A nanobody against a Tudor domain-containing protein from Dacrymycetaceae

The target was a Tudor domain-containing protein from the fungal family Dacrymycetaceae, possibly just one domain of it. The site took in strand residues, a short helix and several loops, mixing aromatic and charged side chains. The structures here were predicted, and the binding verdicts were computed from their interfaces rather than measured.

Target sequence: MVTVFRKDEPVLYRTDDGKFWVGAIKEYRKSSVVGGDLLYTLSFPDGTTLGSVPYSSLWVYDKRIAVQQGSPPGAQ

Starting nanobody: EVQLVESGGGLVQTGDSLRLSCAASGSISSADEVAWFRQAPGKQRELVARVIRDGSIDYADFAKVRFTISRDTAKQTVYLQMSSLRPEDTAVYYCAVFRGRRGYWGQGTQVTVSS

Numbering runs sequentially along each chain, without an antibody scheme, and all edits were to the binder. Initially its CDRs met target Arg14, Thr3, Phe5 and the stretch from Tyr55 to Val60, while its framework lay against target Gly18, Phe20 and Lys63 to Ala66.

The first step was p.Ser30Gly/p.Asp58Asn. Ser30, in CDR1, had no steady contact, and Asp58, in CDR2, grazed target Asp16. The computed verdict was beneficial, and the pair became the working design. Gly30 stayed out of contact, while Asn58 packed against target Asp17. Removing a negative charge beside these aspartates probably helped, though the edits were not tested separately.

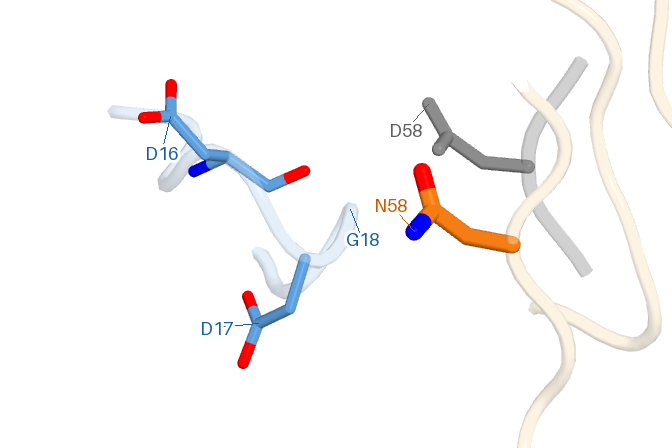
Binder p.Asp58Asn near target Asp16, Asp17 and Gly18, with the old side chain gray, the new one orange and target residues blue. Each close-up shows one of several predicted models, with close polar atoms joined by dashes; the discussion ignores those that don't recur across predictions.

Next came p.Ile52Arg/p.Arg101Lys. Ile52, in CDR2, made no steady contact. Arg101, in CDR3, lay against target Thr3, Phe5, Tyr55, Ser56 and Trp59, hydrogen-bonded to the backbone of Tyr55, Ser56 and Leu58, and paired its main chain with that of Val60. The variant was predicted to bind far more weakly. It had no reliable pose from which to read a cause.

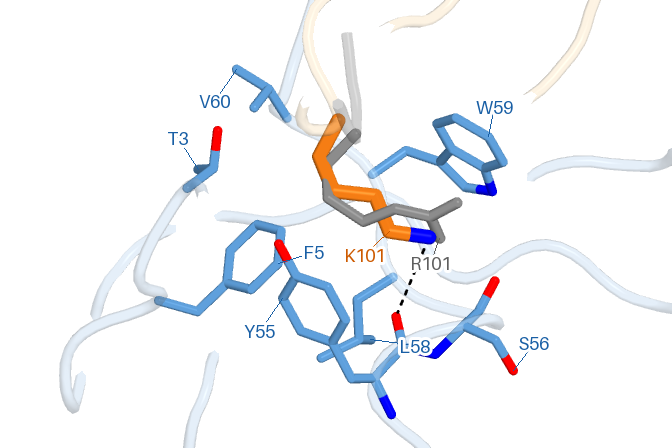
Binder p.Arg101Lys with target Phe5, Tyr55 and Trp59.

The step p.Gly100Asn/p.Gly103Pro changed two CDR3 glycines. Gly100 had a backbone hydrogen bond with target Thr3, and Gly103 had no stable partner. The model suggested this binder would hold more tightly, and both edits joined the working design. Asn100 kept the bond, Pro103 packed against target Asp62, and binder Trp105 gained a hydrogen bond to that aspartate, although Arg101 lost its packing on target Ser56. Replacing flexible glycines may have steadied the loop.

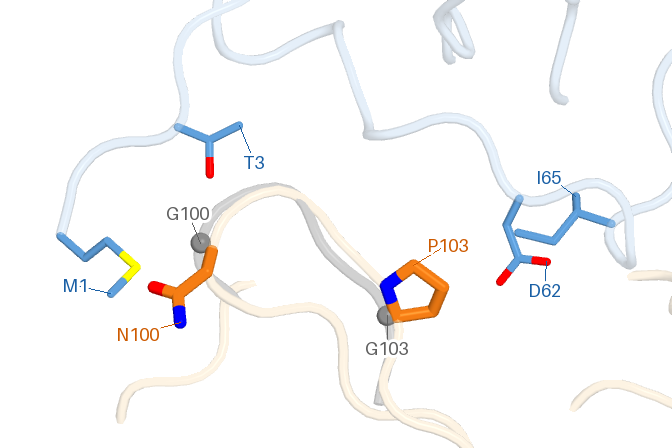
Binder p.Gly100Asn/p.Gly103Pro with target Thr3, Asp62 and Ile65.

In p.Asn58Tyr/p.Arg101Lys, the outgoing residues had touched target Asp17 and the pocket formed by Phe5, Tyr55 and Trp59, respectively. The predicted effect was unfavorable. Lys101 preserved the hydrogen bonds, but Tyr58 only brushed target Asp16. Binder Arg50 also lost a bond to the Asp16 backbone, and binder Phe98 left target Phe20, both contacts acquired since the start. The cost may therefore have come from CDR2.

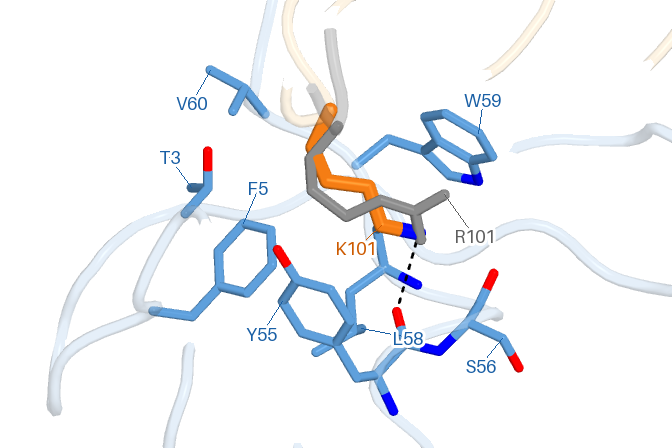
Binder p.Arg101Lys with target Tyr55, Leu58 and Trp59.

The pair p.Asn100Ser/p.Arg101Trp replaced the residue bonded to target Thr3 and its neighbor in the pocket. It was scored as strongly detrimental, and no dependable pose emerged. A rigid, uncharged indole may be a poor substitute for a long cation among aromatic rings and backbone carbonyls.

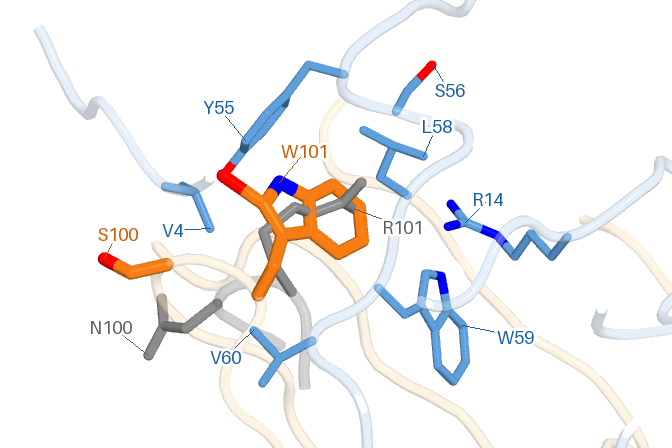
Binder p.Asn100Ser/p.Arg101Trp with target Tyr55, Trp59 and Val60.

Then p.Ile52Arg/p.Arg101Lys returned on the updated working design, again replacing an unengaged isoleucine and the pocket arginine. Predicted binding was about as strong as before, and the edits were not kept. Arg52 formed a salt bridge and a backbone hydrogen bond with target Asp16, while Lys101 held the pocket bonds but lost target Thr3. Lysine could evidently serve here, perhaps helped by the revised CDR3, which the earlier attempt lacked.

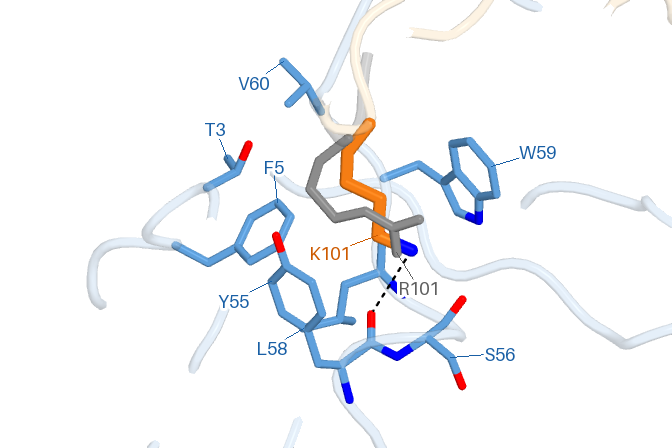
Binder p.Arg101Lys with target Thr3, Phe5, Tyr55 and Trp59.

In p.Ile52Arg/p.Arg102Tyr, the same isoleucine changed along with CDR3 Arg102, which rested on target Val60. The variant was expected to bind about as tightly as the working design, which stayed in place. Arg52 bonded to the target Asp16 backbone and Tyr102 still covered Val60, but binder Arg101 lost target Thr3 and its bond to Tyr55. Gains and losses may have cancelled.

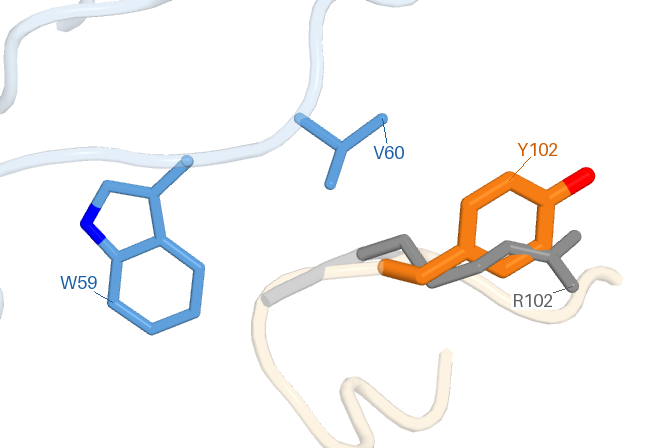
Binder p.Arg102Tyr with target Trp59 and Val60.

The step p.Asn58Phe/p.Arg101Tyr put rings in place of the asparagine on target Asp17 and the pocket arginine. Its computed effect was highly unfavorable. The pose shifted, with Phe58 on target Asp16 and Tyr101 on target Val4 and Tyr55. All the hydrogen bonds at position 101 vanished, a likely source of the damage.

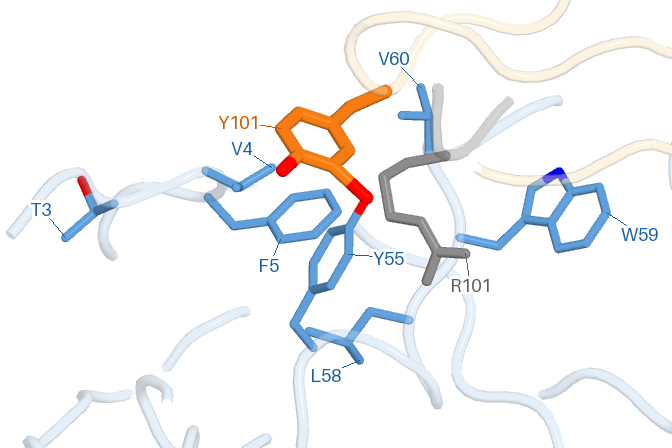
Binder p.Arg101Tyr with target Val4, Phe5 and Tyr55.

With p.Arg50Val/p.Arg101Trp, the pocket arginine changed alongside CDR2 Arg50, which bonded to the target Asp16 backbone and packed on target Arg14 despite their like charges. The modelled verdict was severely detrimental. Val50 scarcely reached Arg14, and Trp101 lost target Trp59 and the bonds to Ser56 and Leu58. Any relief of repulsion was apparently outweighed.

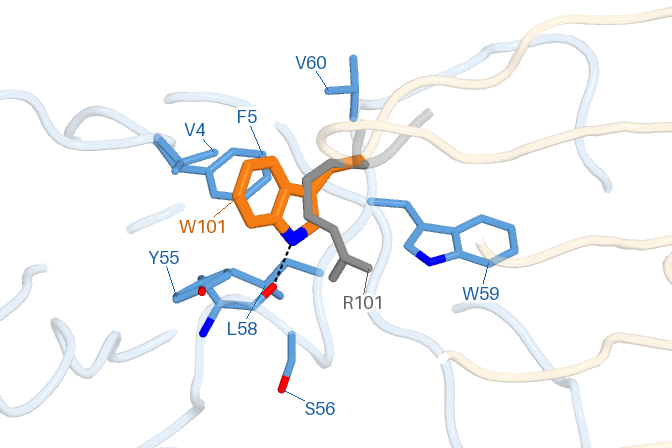
Binder p.Arg101Trp with target Phe5, Tyr55 and Trp59.

Next, p.Asn58Asp/p.Arg102Asp altered the residues on target Asp17 and Val60. Predicted binding became much weaker. Asp58 merely skimmed target Asp16, and although Asp102 stayed on Val60, binder Arg101 lost target Thr3 and its Tyr55 bond. Added negative charge probably suited neither the target's Asp16 loop nor the region around its Asp62.

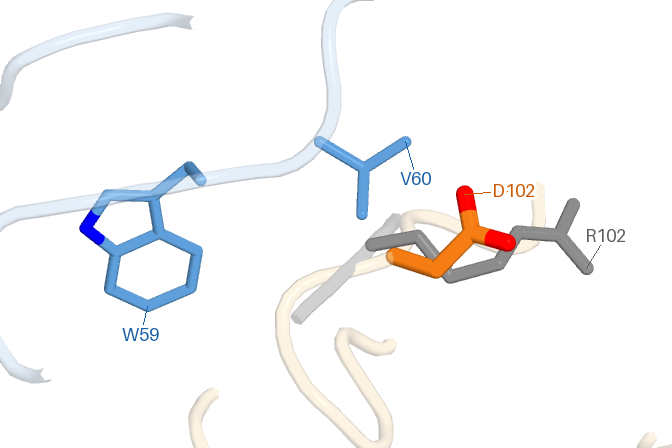
Binder p.Arg102Asp with target Trp59 and Val60.

The pair p.Asn100Arg/p.Arg102Tyr changed the residues flanking Arg101, which touched target Thr3 and Val60. This binder was expected to hold less tightly. Both contacts survived, and binder Phe98 even gained target Ile65, so the contacts did not explain the decline.

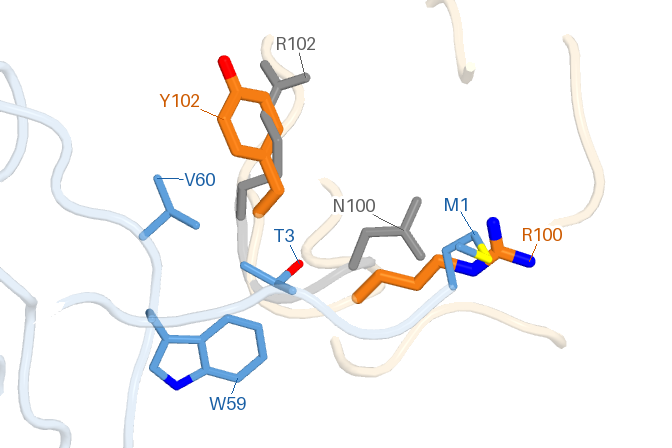
Binder p.Asn100Arg/p.Arg102Tyr with target Thr3, Trp59 and Val60.

In p.Glu33Asp/p.Arg102Ile, the outgoing CDR1 glutamate had formed a salt bridge with target Arg14, and the arginine had covered target Val60. The effect was computed to be unfavorable. The pose moved, Asp33 hydrogen-bonded to target Tyr55 instead, and Ile102 had no steady contact. Aspartate may have been too short to maintain the bridge, though either edit could have caused the shift.

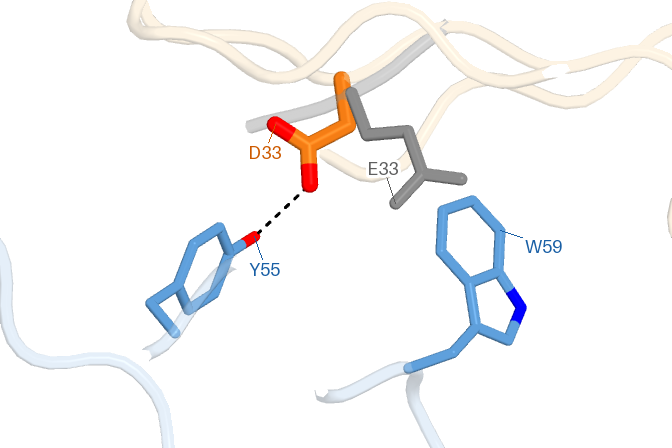
Binder p.Glu33Asp with target Tyr55 and Trp59, the old binder laid onto the new pose.

The step p.Asn58Asp/p.Arg102Tyr revisited the contacts with target Asp17 and Val60. It was scored as detrimental. Asp58 lost Asp17, Tyr102 kept Val60, and binder Arg101 lost its bond to target Tyr55. The decline was smaller than with p.Asn58Asp/p.Arg102Asp, so tyrosine was better tolerated than aspartate at 102, plausibly because of charge.

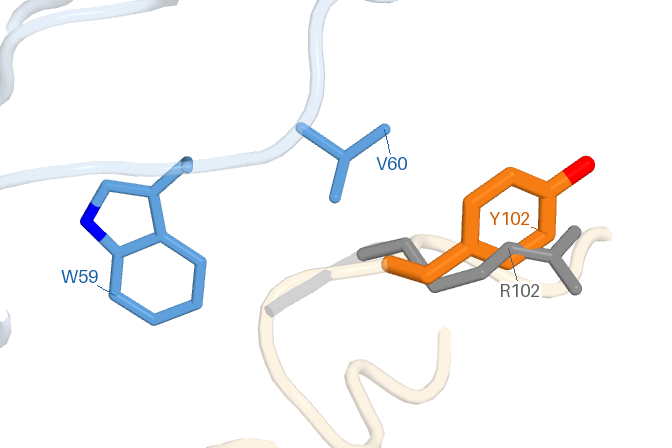
Binder p.Arg102Tyr beside target Trp59 and Val60.

Then p.Asn58Asp/p.Arg101Phe replaced the partner of target Asp17 and the pocket arginine. The variant was predicted to bind far more weakly and could not be placed with confidence. Phenylalanine has no side-chain donor for the pocket's carbonyls, which probably added to any cost of Asp58.

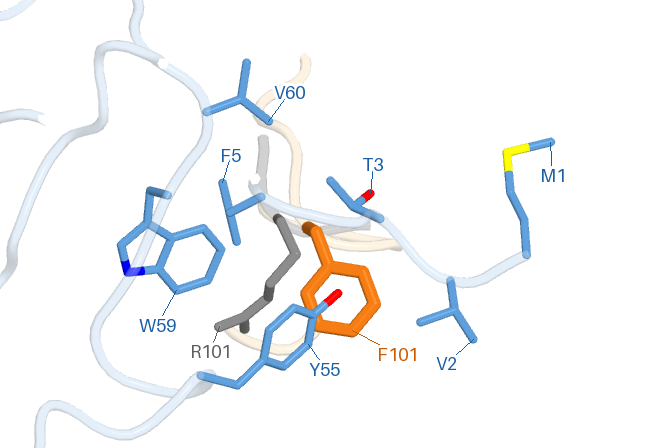
Binder p.Arg101Phe with target Phe5, Tyr55 and Trp59, the variant laid onto the earlier design's pose.

In p.Asn100Pro/p.Arg101His, the residues changed were those bonded to target Thr3 and the pocket backbone. The model suggested a much looser hold. Pro100 packed on target Trp59, and the Thr3 bond was gone, consistent with proline's missing amide hydrogen. His101 bonded to target Tyr55, Leu58 and Val60 but lost Ser56 and Trp59, perhaps for lack of reach.

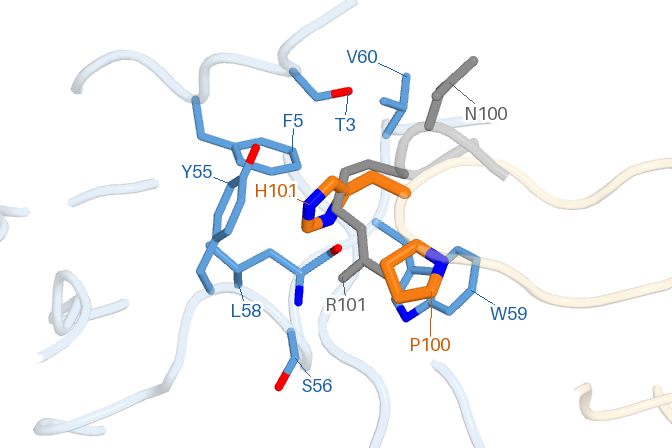
Binder p.Asn100Pro/p.Arg101His with target Thr3, Tyr55 and Trp59.

The pair p.Asn58His/p.Arg101Tyr again altered the contacts with target Asp17 and the pocket. The predicted effect was strongly unfavorable, with no trustworthy pose. This fitted the other results for rings at 101, although the share due to His58 was unknown.

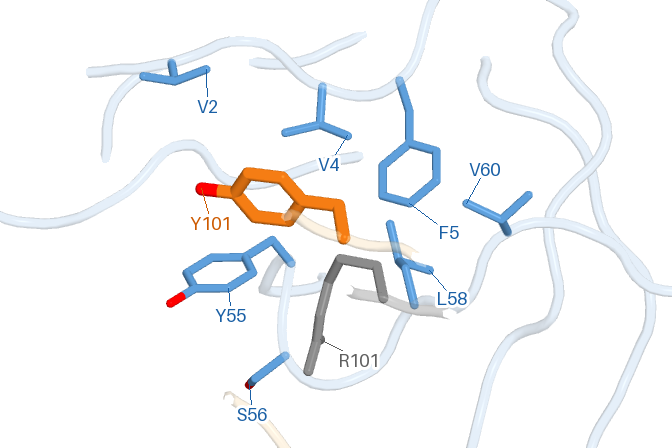
Binder p.Arg101Tyr with target Phe5, Tyr55 and Leu58.

With p.Asp32Gly/p.Arg102Lys, the outgoing CDR1 aspartate had packed on target Trp59 and the arginine on target Val60. The computed verdict was detrimental. Lys102 retained Val60, whereas Gly32 made no steady contact. Lost packing on Trp59 was a plausible cause, though not isolated.

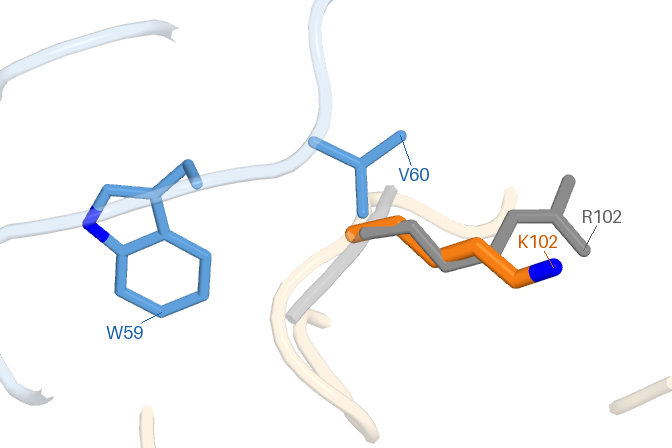
Binder p.Arg102Lys with target Trp59 and Val60.

The best design overall carried p.Ser30Gly/p.Asp58Asn/p.Gly100Asn/p.Gly103Pro. It had a confidently modelled interface and was predicted to bind far better than the starting nanobody.

Final nanobody: EVQLVESGGGLVQTGDSLRLSCAASGSISGADEVAWFRQAPGKQRELVARVIRDGSINYADFAKVRFTISRDTAKQTVYLQMSSLRPEDTAVYYCAVFRNRRPYWGQGTQVTVSS

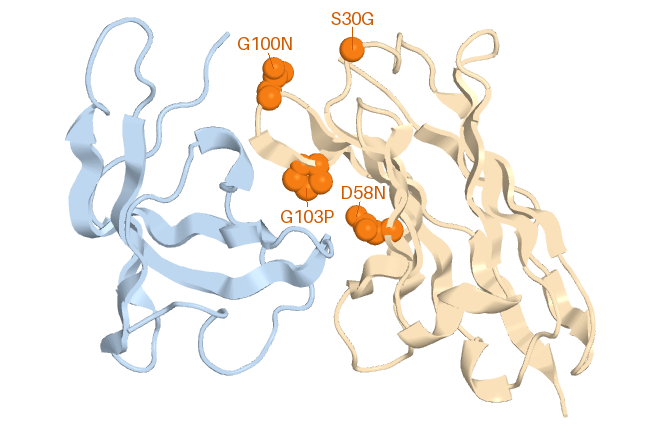
The final complex, with the target pale blue, the binder pale orange and side chains that differ from the start as orange spheres.

Above all, the predictions favored a long, positively charged side chain at binder position 101, lying among target Phe5, Tyr55 and Trp59 and donating hydrogen bonds to the backbone there. Arginine was the most dependable, lysine was tolerated in one setting, and every variant with a ring fared far worse. Around it they favored Asn100 and Pro103 together, and Arg102 over target Val60. Elsewhere they favored a small neutral amide at 58 beside target Asp17, Glu33 reaching target Arg14, Arg50 bonding to the target Asp16 backbone, and Asp32 against target Trp59. The framework contacts from Phe37, Gln44, Arg45, Leu47 and Trp105 also carried the interface but were never edited. Since edits always came in pairs, the warnings are inferences: avoid rings at 101, negative charge at 58 or 102, proline at 100, and shorter side chains at 32, 33 or 50.